The target is a VOC domain-containing protein from Pseudomonadota.

Target sequence: MKFASVRLVTQQFEALLAFYTRLSGTTATRLADGFAEVRLEGATLAISEERLVQLFNQGAATAASNRSAILEFEVADVDGTLARMEEAAAEIVMPASVMPWGNRSALLRDPDGSLVNIFSRPVAQVPST

Starting minibinder sequence: NSSSRKEQILEFFEEELEIAKEKRKEGGDKAEDYAELEDMIEEAIEIVREKEQDKELYKALAPVYNSFIGYARKLQ

Structure prediction before any mutation:
């Protein structure tokens, strides 16, 4: 079994797509009107208009309703990624800091309110402080 | 309203069909793949037009939509 993708359902298709393409520094692949993918190393993030879920999936998912899943992205440079997102006025929930286990981490919120963690591992693992 | 949903589904596939036709006309290595996509979309439109009830329509649509997205992903 392979974890292939997560699909985000939205009423803000262009805004949500812009957030994740800016976050990843990659372009999106638009597969259909209102459906696109951001292809990442090891997984795909899919973005779908809520209307398509209403039409094709019985309305089984609702836009802007994620209250539990945190999307996590390992990035090479947390501070650089965060600065890029701040230029677009992204909501920062937790600024970049070194966590007790050594990772550098920051927490953002996407336009639909989903929590997004970006983190990097240290070059040499820092013991618990 | 089943006829409103049916109309919206038809509009979606009709738009995607026109895009596939334009991609096929552009030519290149994927022209035959786009022709196959056109055929699948035309079949999807026929299935949608034949269903009178939302329950029957909904039941037929999930496999068709999944196939369409899978083909679109393959072509990219």
């Amino acid at each position: 079994m392979k974890f292939a993708s997560v699909r985000l359902v939205t009423q803000q298709f262009e805004a949500l797509l812009a957030f994740y393409t800016r976050l990843s520094g990659t372009t999106a692949t638009r597969l259909a009107d209102g459906f696109a993918e951001v292809r990442l190393e090891g997984a795909t993030l899919a973005i779908s208009e809520e209307r398509l879920v209403q039409l094709f999936n019985q309305g089984a998912a609702t836009a802007a309703s994620n209250r539990s899943a945190i999307l996590e992205f390992e990035v090479a440079d947390v501070d650089g990624t965060l600065a890029r997102m701040e230029e677009a006025a992204a909501e920062i929930v937790m600024p970049a800091s070194v966590m007790p286990w050594g990772n550098r981490s920051a927490l953002l919120r996407d336009p639909d309110g989903s929590l997004v963690n970006i983190f990097s591992r240290p070059v040499a693992q820092v013991p618990s402080t | 309203n089943s006829s409103s949903r049916k109309e919206q589904i038809l509009e979606f596939f009709e738009e995607e069909l026109e895009i596939a036709k334009e991609k096929r006309k552009e030519g290149g290595d994927k022209a035959e793949d786009y022709a196959e996509l056109e055929d699948m979309i035309e079949e999807a439109i026929e299935i949608v037009r034949e269903k009178e009830q939302d329950k029957e329509l909904y039941k037929a649509l999930a496999p068709v939509y999944n196939s369409f997205i899978g083909y679109a992903r393959k072509l990219q």

All structures and binding effects described here are computed, and however plausible they seem, none has been measured.

## Trial 1

Problem: How does the starting binder respond to F13D, E15Q, E16G and I69V?

Solution: The result is a large predicted loss, so the starting design remains the current lead. Originally, binder F13 and I69 pack against target F56 and F35, while E16 touches target A32 and hydrogen-bonds to the D33 backbone. The variant has no reliable pose. Losing these contacts plausibly outweighs removing E15's negative charge near target D33.

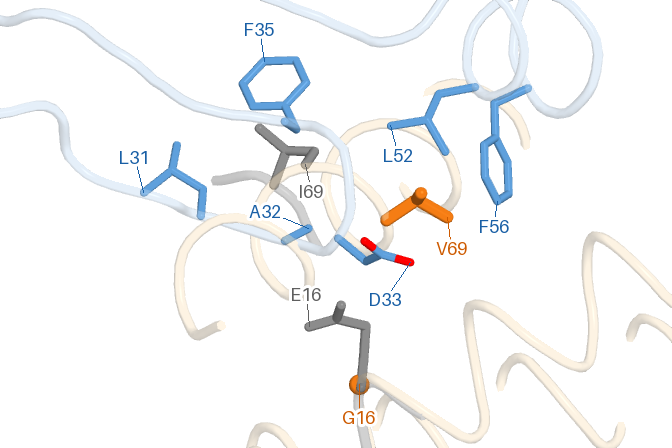
I69V and E16G, overlaid on the earlier pose near target A32, D33 and F35, with old side chains gray, new ones orange and target residues blue. The close-ups each come from a single predicted structure, whose polar contacts are dashed; some don't hold up in repeat predictions, and the text doesn't count them.

## Trial 2

Problem: What do A62G and Q76N do?

Solution: The pair is predicted to be beneficial and joins the current lead. Binder position 62 only grazes target F56 either way. The shorter N76 still rests on target T29 and L31 and adds a backbone hydrogen bond with R39, which may secure the binder's end.

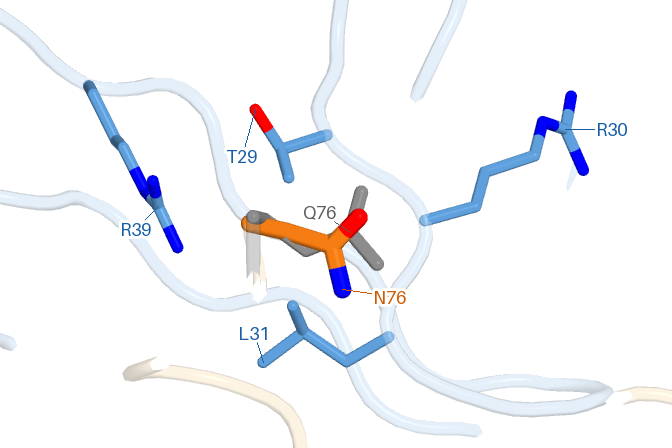
Q76N beside target T29, L31 and R39.

## Trial 3

Problem: How does the current lead fare with Q8Y, Y58S, Y65F and R73H?

Solution: It is predicted to bind worse, and the set is dropped. Binder position 8 loses most of its contact with target L55, and H73 replaces a salt bridge to target E37 with hydrogen bonds to E37 and R39. These changes may outweigh F65's added packing on target F35.

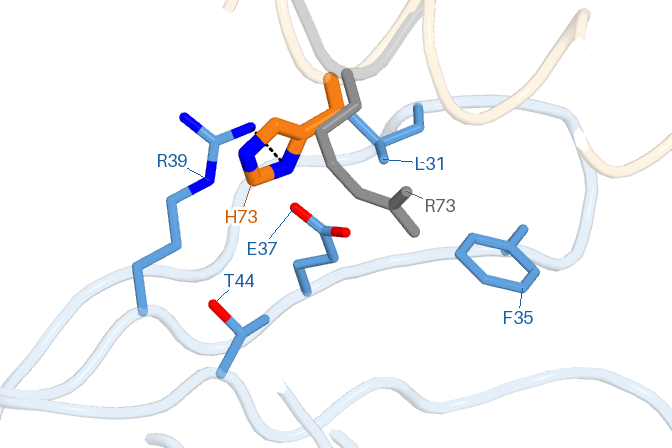
R73H beside target E37 and R39.

## Trial 4

Problem: What follows from I9T, E16P and R73K?

Solution: This variant is a poorer predicted binder and is set aside. The smaller T9 keeps target F56 but loses L55. P16 gives up target A32 and D33, and proline may also distort the first helix. K73 preserves the salt bridge to target E37 but not the backbone hydrogen bond with R39.

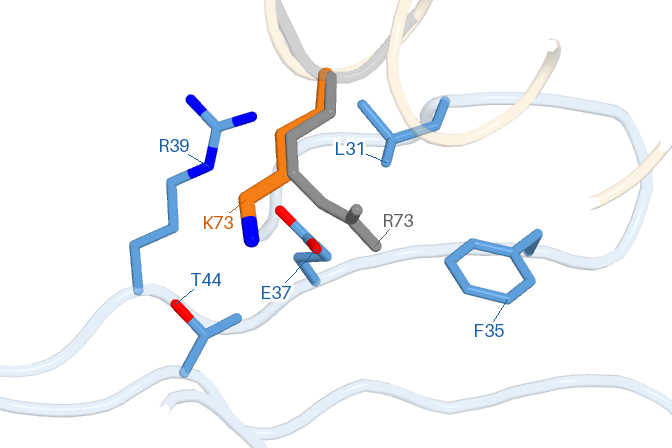
R73K near target L31, E37 and R39.

## Trial 5

Problem: What is the effect of R5L with E22A?

Solution: A predicted gain makes this the current lead. Binder R5 only skims target Q54 and L55, whereas L5 packs against L55. Pairing two hydrophobic leucines is the likelier explanation, since position 22 has no lasting target contact before or after.

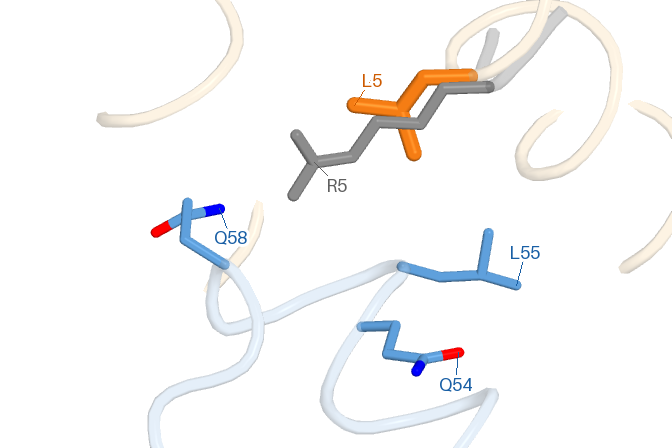
R5L beside target Q54 and L55.

## Trial 6

Problem: How do Y58L and I69W affect binding?

Solution: The variant is predicted to bind far worse and is discarded. In the current lead, binder Y58 lies against target Q58 and I69 against target F35. No dependable pose emerges afterward, perhaps because tryptophan is too bulky for the space beside F35.

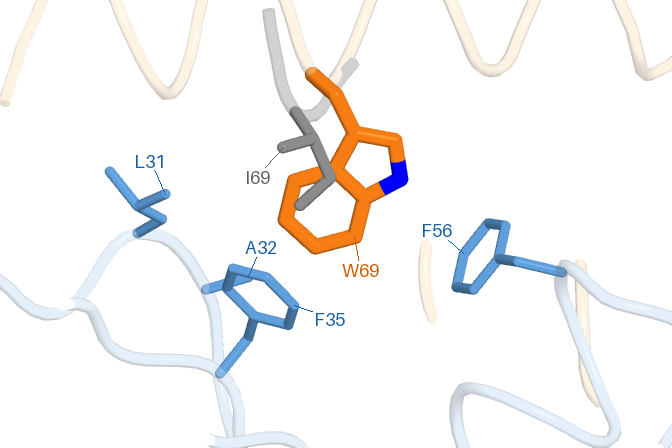
I69W near target L31, F35 and F56.

## Trial 7

Problem: What happens with Y58Q, V64T and A72M?

Solution: Together they are predicted to be deleterious, so the current lead stands. Binder positions 58 and 72 keep their partners, target Q58 and L31, and position 64 still has none. Binder R73 moves near the similarly charged target R7, a possible penalty, but the contacts give no clear explanation.

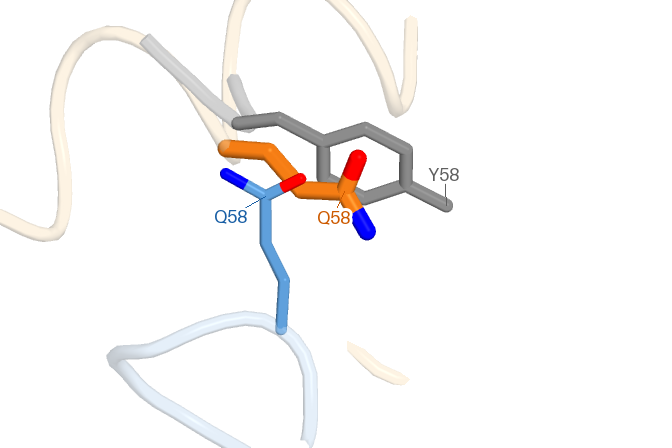
Binder Y58Q beside target Q58.

## Trial 8

Problem: How does the binder respond to F13E, E16N and A72N?

Solution: A large predicted loss rules out this set. The original residues pack on target F56, A32 and L31, respectively, and the variant has no trustworthy pose. These nonpolar surfaces offer little to compensate polar groups for shedding water, which probably matters most for the charged E13.

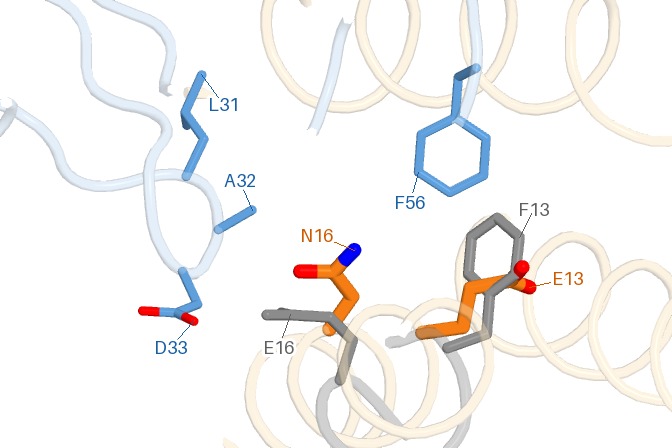
E16N and F13E near target A32, D33 and F56.

## Trial 9

Problem: What comes of I9L and E16L?

Solution: The variant is a much poorer predicted binder and is not kept. Its pose is uncertain. Leucine's side chain cannot reproduce E16's hydrogen bond to the target D33 backbone, and its branching may fit target L55 and F56 less well than I9's does. Either could be responsible.

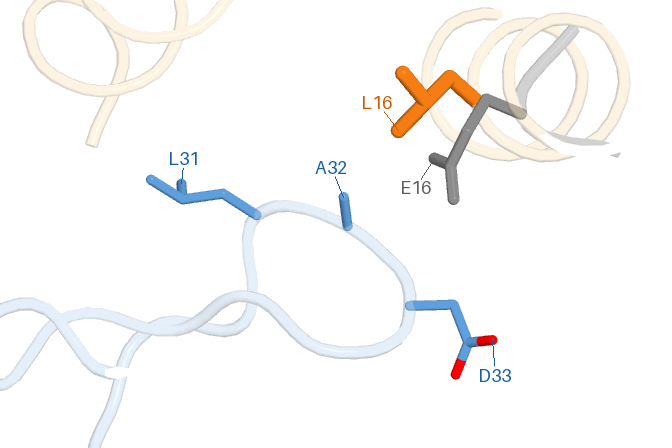
E16L near target L31, A32 and D33.

## Trial 10

Problem: What do E15G, D29P, Y65F and A72M do together?

Solution: The variant is predicted to bind better and becomes the current lead. G15 removes a negative charge near target D33. Lacking tyrosine's hydroxyl, F65 extends its packing from target F56 to F35 and L52. M72 stays on target L31, which binder I69 now also reaches, while P29 has no steady contact. Less repulsion and broader hydrophobic packing may both help.

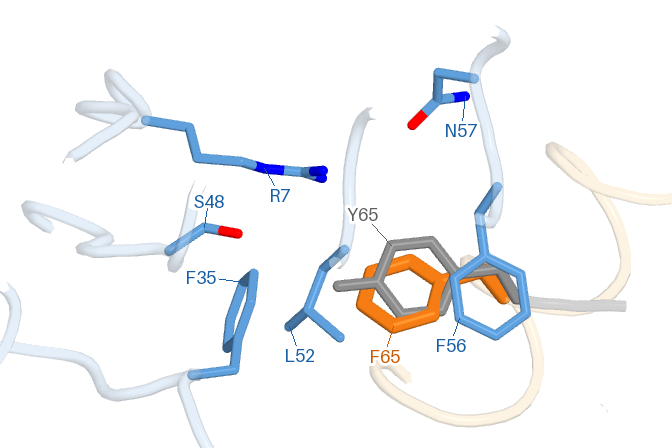
Y65F among target F35, L52 and F56.

## Trial 11

Problem: How does the current lead fare with Q8D, Y58Q and F65Y?

Solution: The combination brings a predicted loss and is dropped. D8 only brushes target L55, Y65 loses target F35, and binder I69 leaves target L31. Binder Q58 forms hydrogen bonds to the backbone of target Q54 and L55, apparently too little to offset the reduced packing.

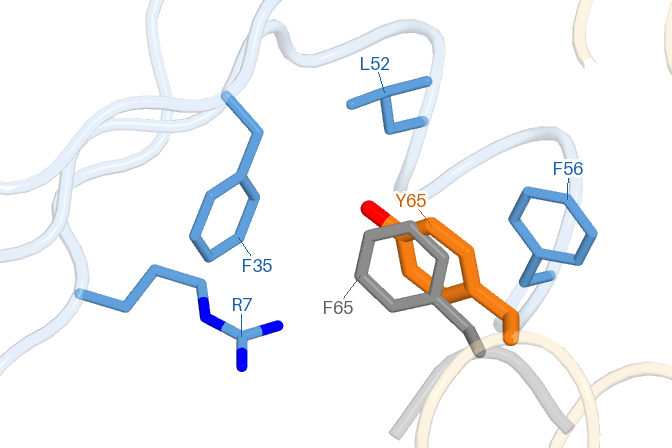
F65Y among target F35, L52 and F56.

## Trial 12

Problem: What is the effect of F13L and I69V?

Solution: The pair is predicted to be strongly deleterious, leaving the current lead unchanged. L13 loses the contact with target F56, and V69 keeps target F35 but no longer reaches L31. Both remain hydrophobic, suggesting that size and shape matter too.

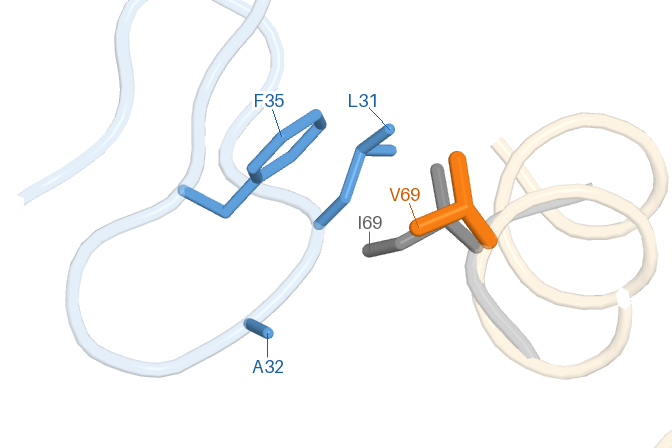
I69V beside target L31 and F35.

## Trial 13

Problem: What happens with Y58A and L61I?

Solution: These substitutions are predicted to be neutral and are not adopted. Binder A58 still touches target Q58, and I61 still touches target F56. Elsewhere, binder F12 gains target A32 while F65 loses target L52. A large ring at binder position 58 seems dispensable.

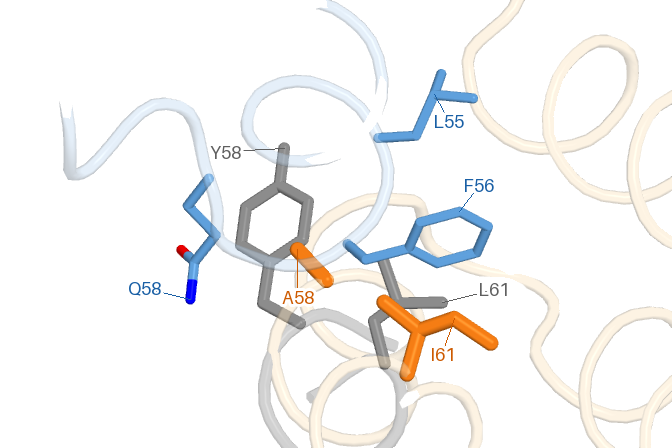
L61I and Y58A near target L55, F56 and Q58.

## Trial 14

Problem: What follows from Y58Q, L61A and P63K?

Solution: This is a better predicted binder, and it becomes the current lead. Binder Q58 and A61 retain target Q58 and F56, and K63 makes no steady contact. Binder F12 gains target A32, but F65 loses target L52 and N76 loses target L31. The contacts do not explain the improvement; removing a proline may steady the third helix.

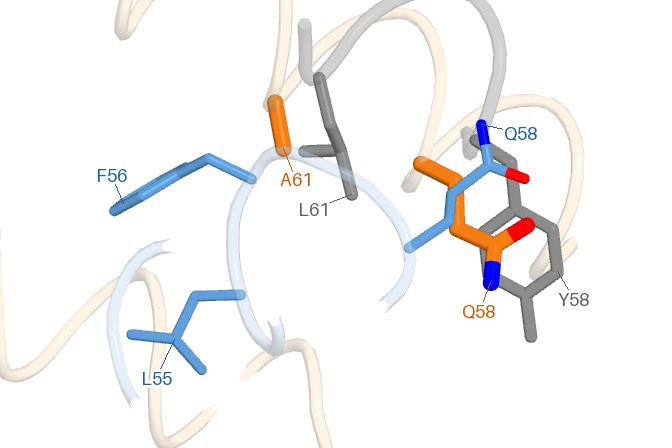
L61A and Y58Q near target L55, F56 and Q58.

## Trial 15

Problem: How do the binder substitutions E16M, Q58Y, R73H and N76D perform?

Solution: They produce a large predicted loss and are discarded. No reliable pose is found. The set removes the side chains that hydrogen-bond to target D33 and form the salt bridge with target E37, and it adds a negative charge at the binder's end. Any of these could contribute.

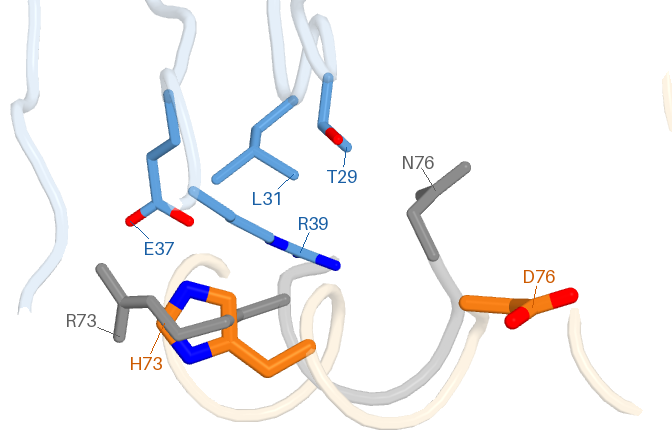
R73H and N76D, overlaid on the earlier pose near target T29, E37 and R39.

## Trial 16

Problem: What do F12M and Q58G do to the binder?

Solution: It is predicted to bind much worse, so the current lead stays. F12 spans target A32, L52 and F56, but M12 keeps only F56, and G58 loses target Q58. Binder E16 also loses target A32 and D33, and R73 its backbone hydrogen bond with target R39. The ring at position 12 may help seat the whole interface, though the glycine could share the blame.

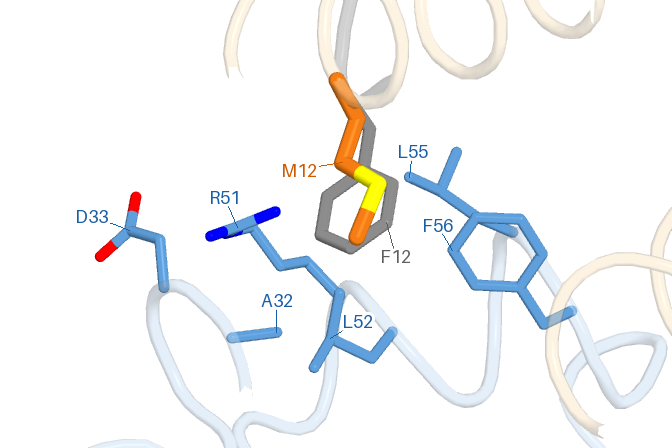
F12M near target A32, L52 and F56.

## What the predictions favor

The best design comes from trial 14 and is predicted to bind far better than the start. It carries R5L, E15G, E22A, D29P, Y58Q, L61A, A62G, P63K, Y65F, A72M and Q76N.

Final sequence: NSSSLKEQILEFFEGELEIAKAKRKEGGPKAEDYAELEDMIEEAIEIVREKEQDKELQKAAGKVFNSFIGYMRKLN

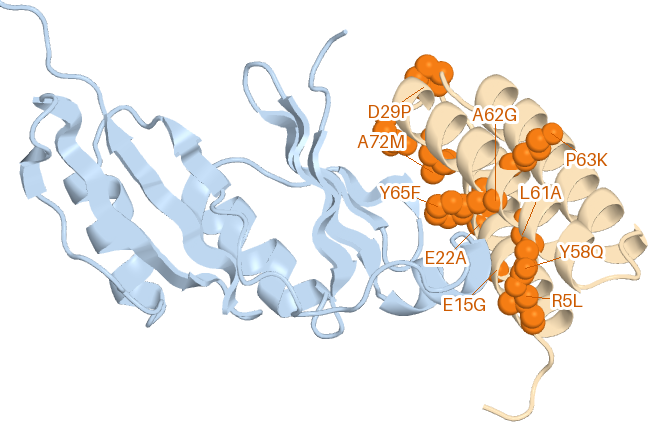
The final complex, with the target pale blue, the binder pale orange and side chains that differ from the start as orange spheres.

The predictions favor close hydrophobic packing from the binder's first and third helices. L5 and I9, helped by Q8, cover target L55. The rings of F12, F13 and F65 gather around target F56, F68 meets target A32, I69 spans target L31 and F35, and M72 rests on L31.

Among polar contacts, they favor binder E16 against the target D33 backbone, R73 paired with target E37, and N76 by target R39. Binder positions 58 and 61 tolerate smaller side chains.

Because every trial combines substitutions, single effects remain inferences. The pattern argues against replacing F12, F13, E16 or R73, making I69 larger or smaller, and disturbing the packing at positions 8 and 9. A negative charge at binder position 15, near target D33, may also be worth avoiding.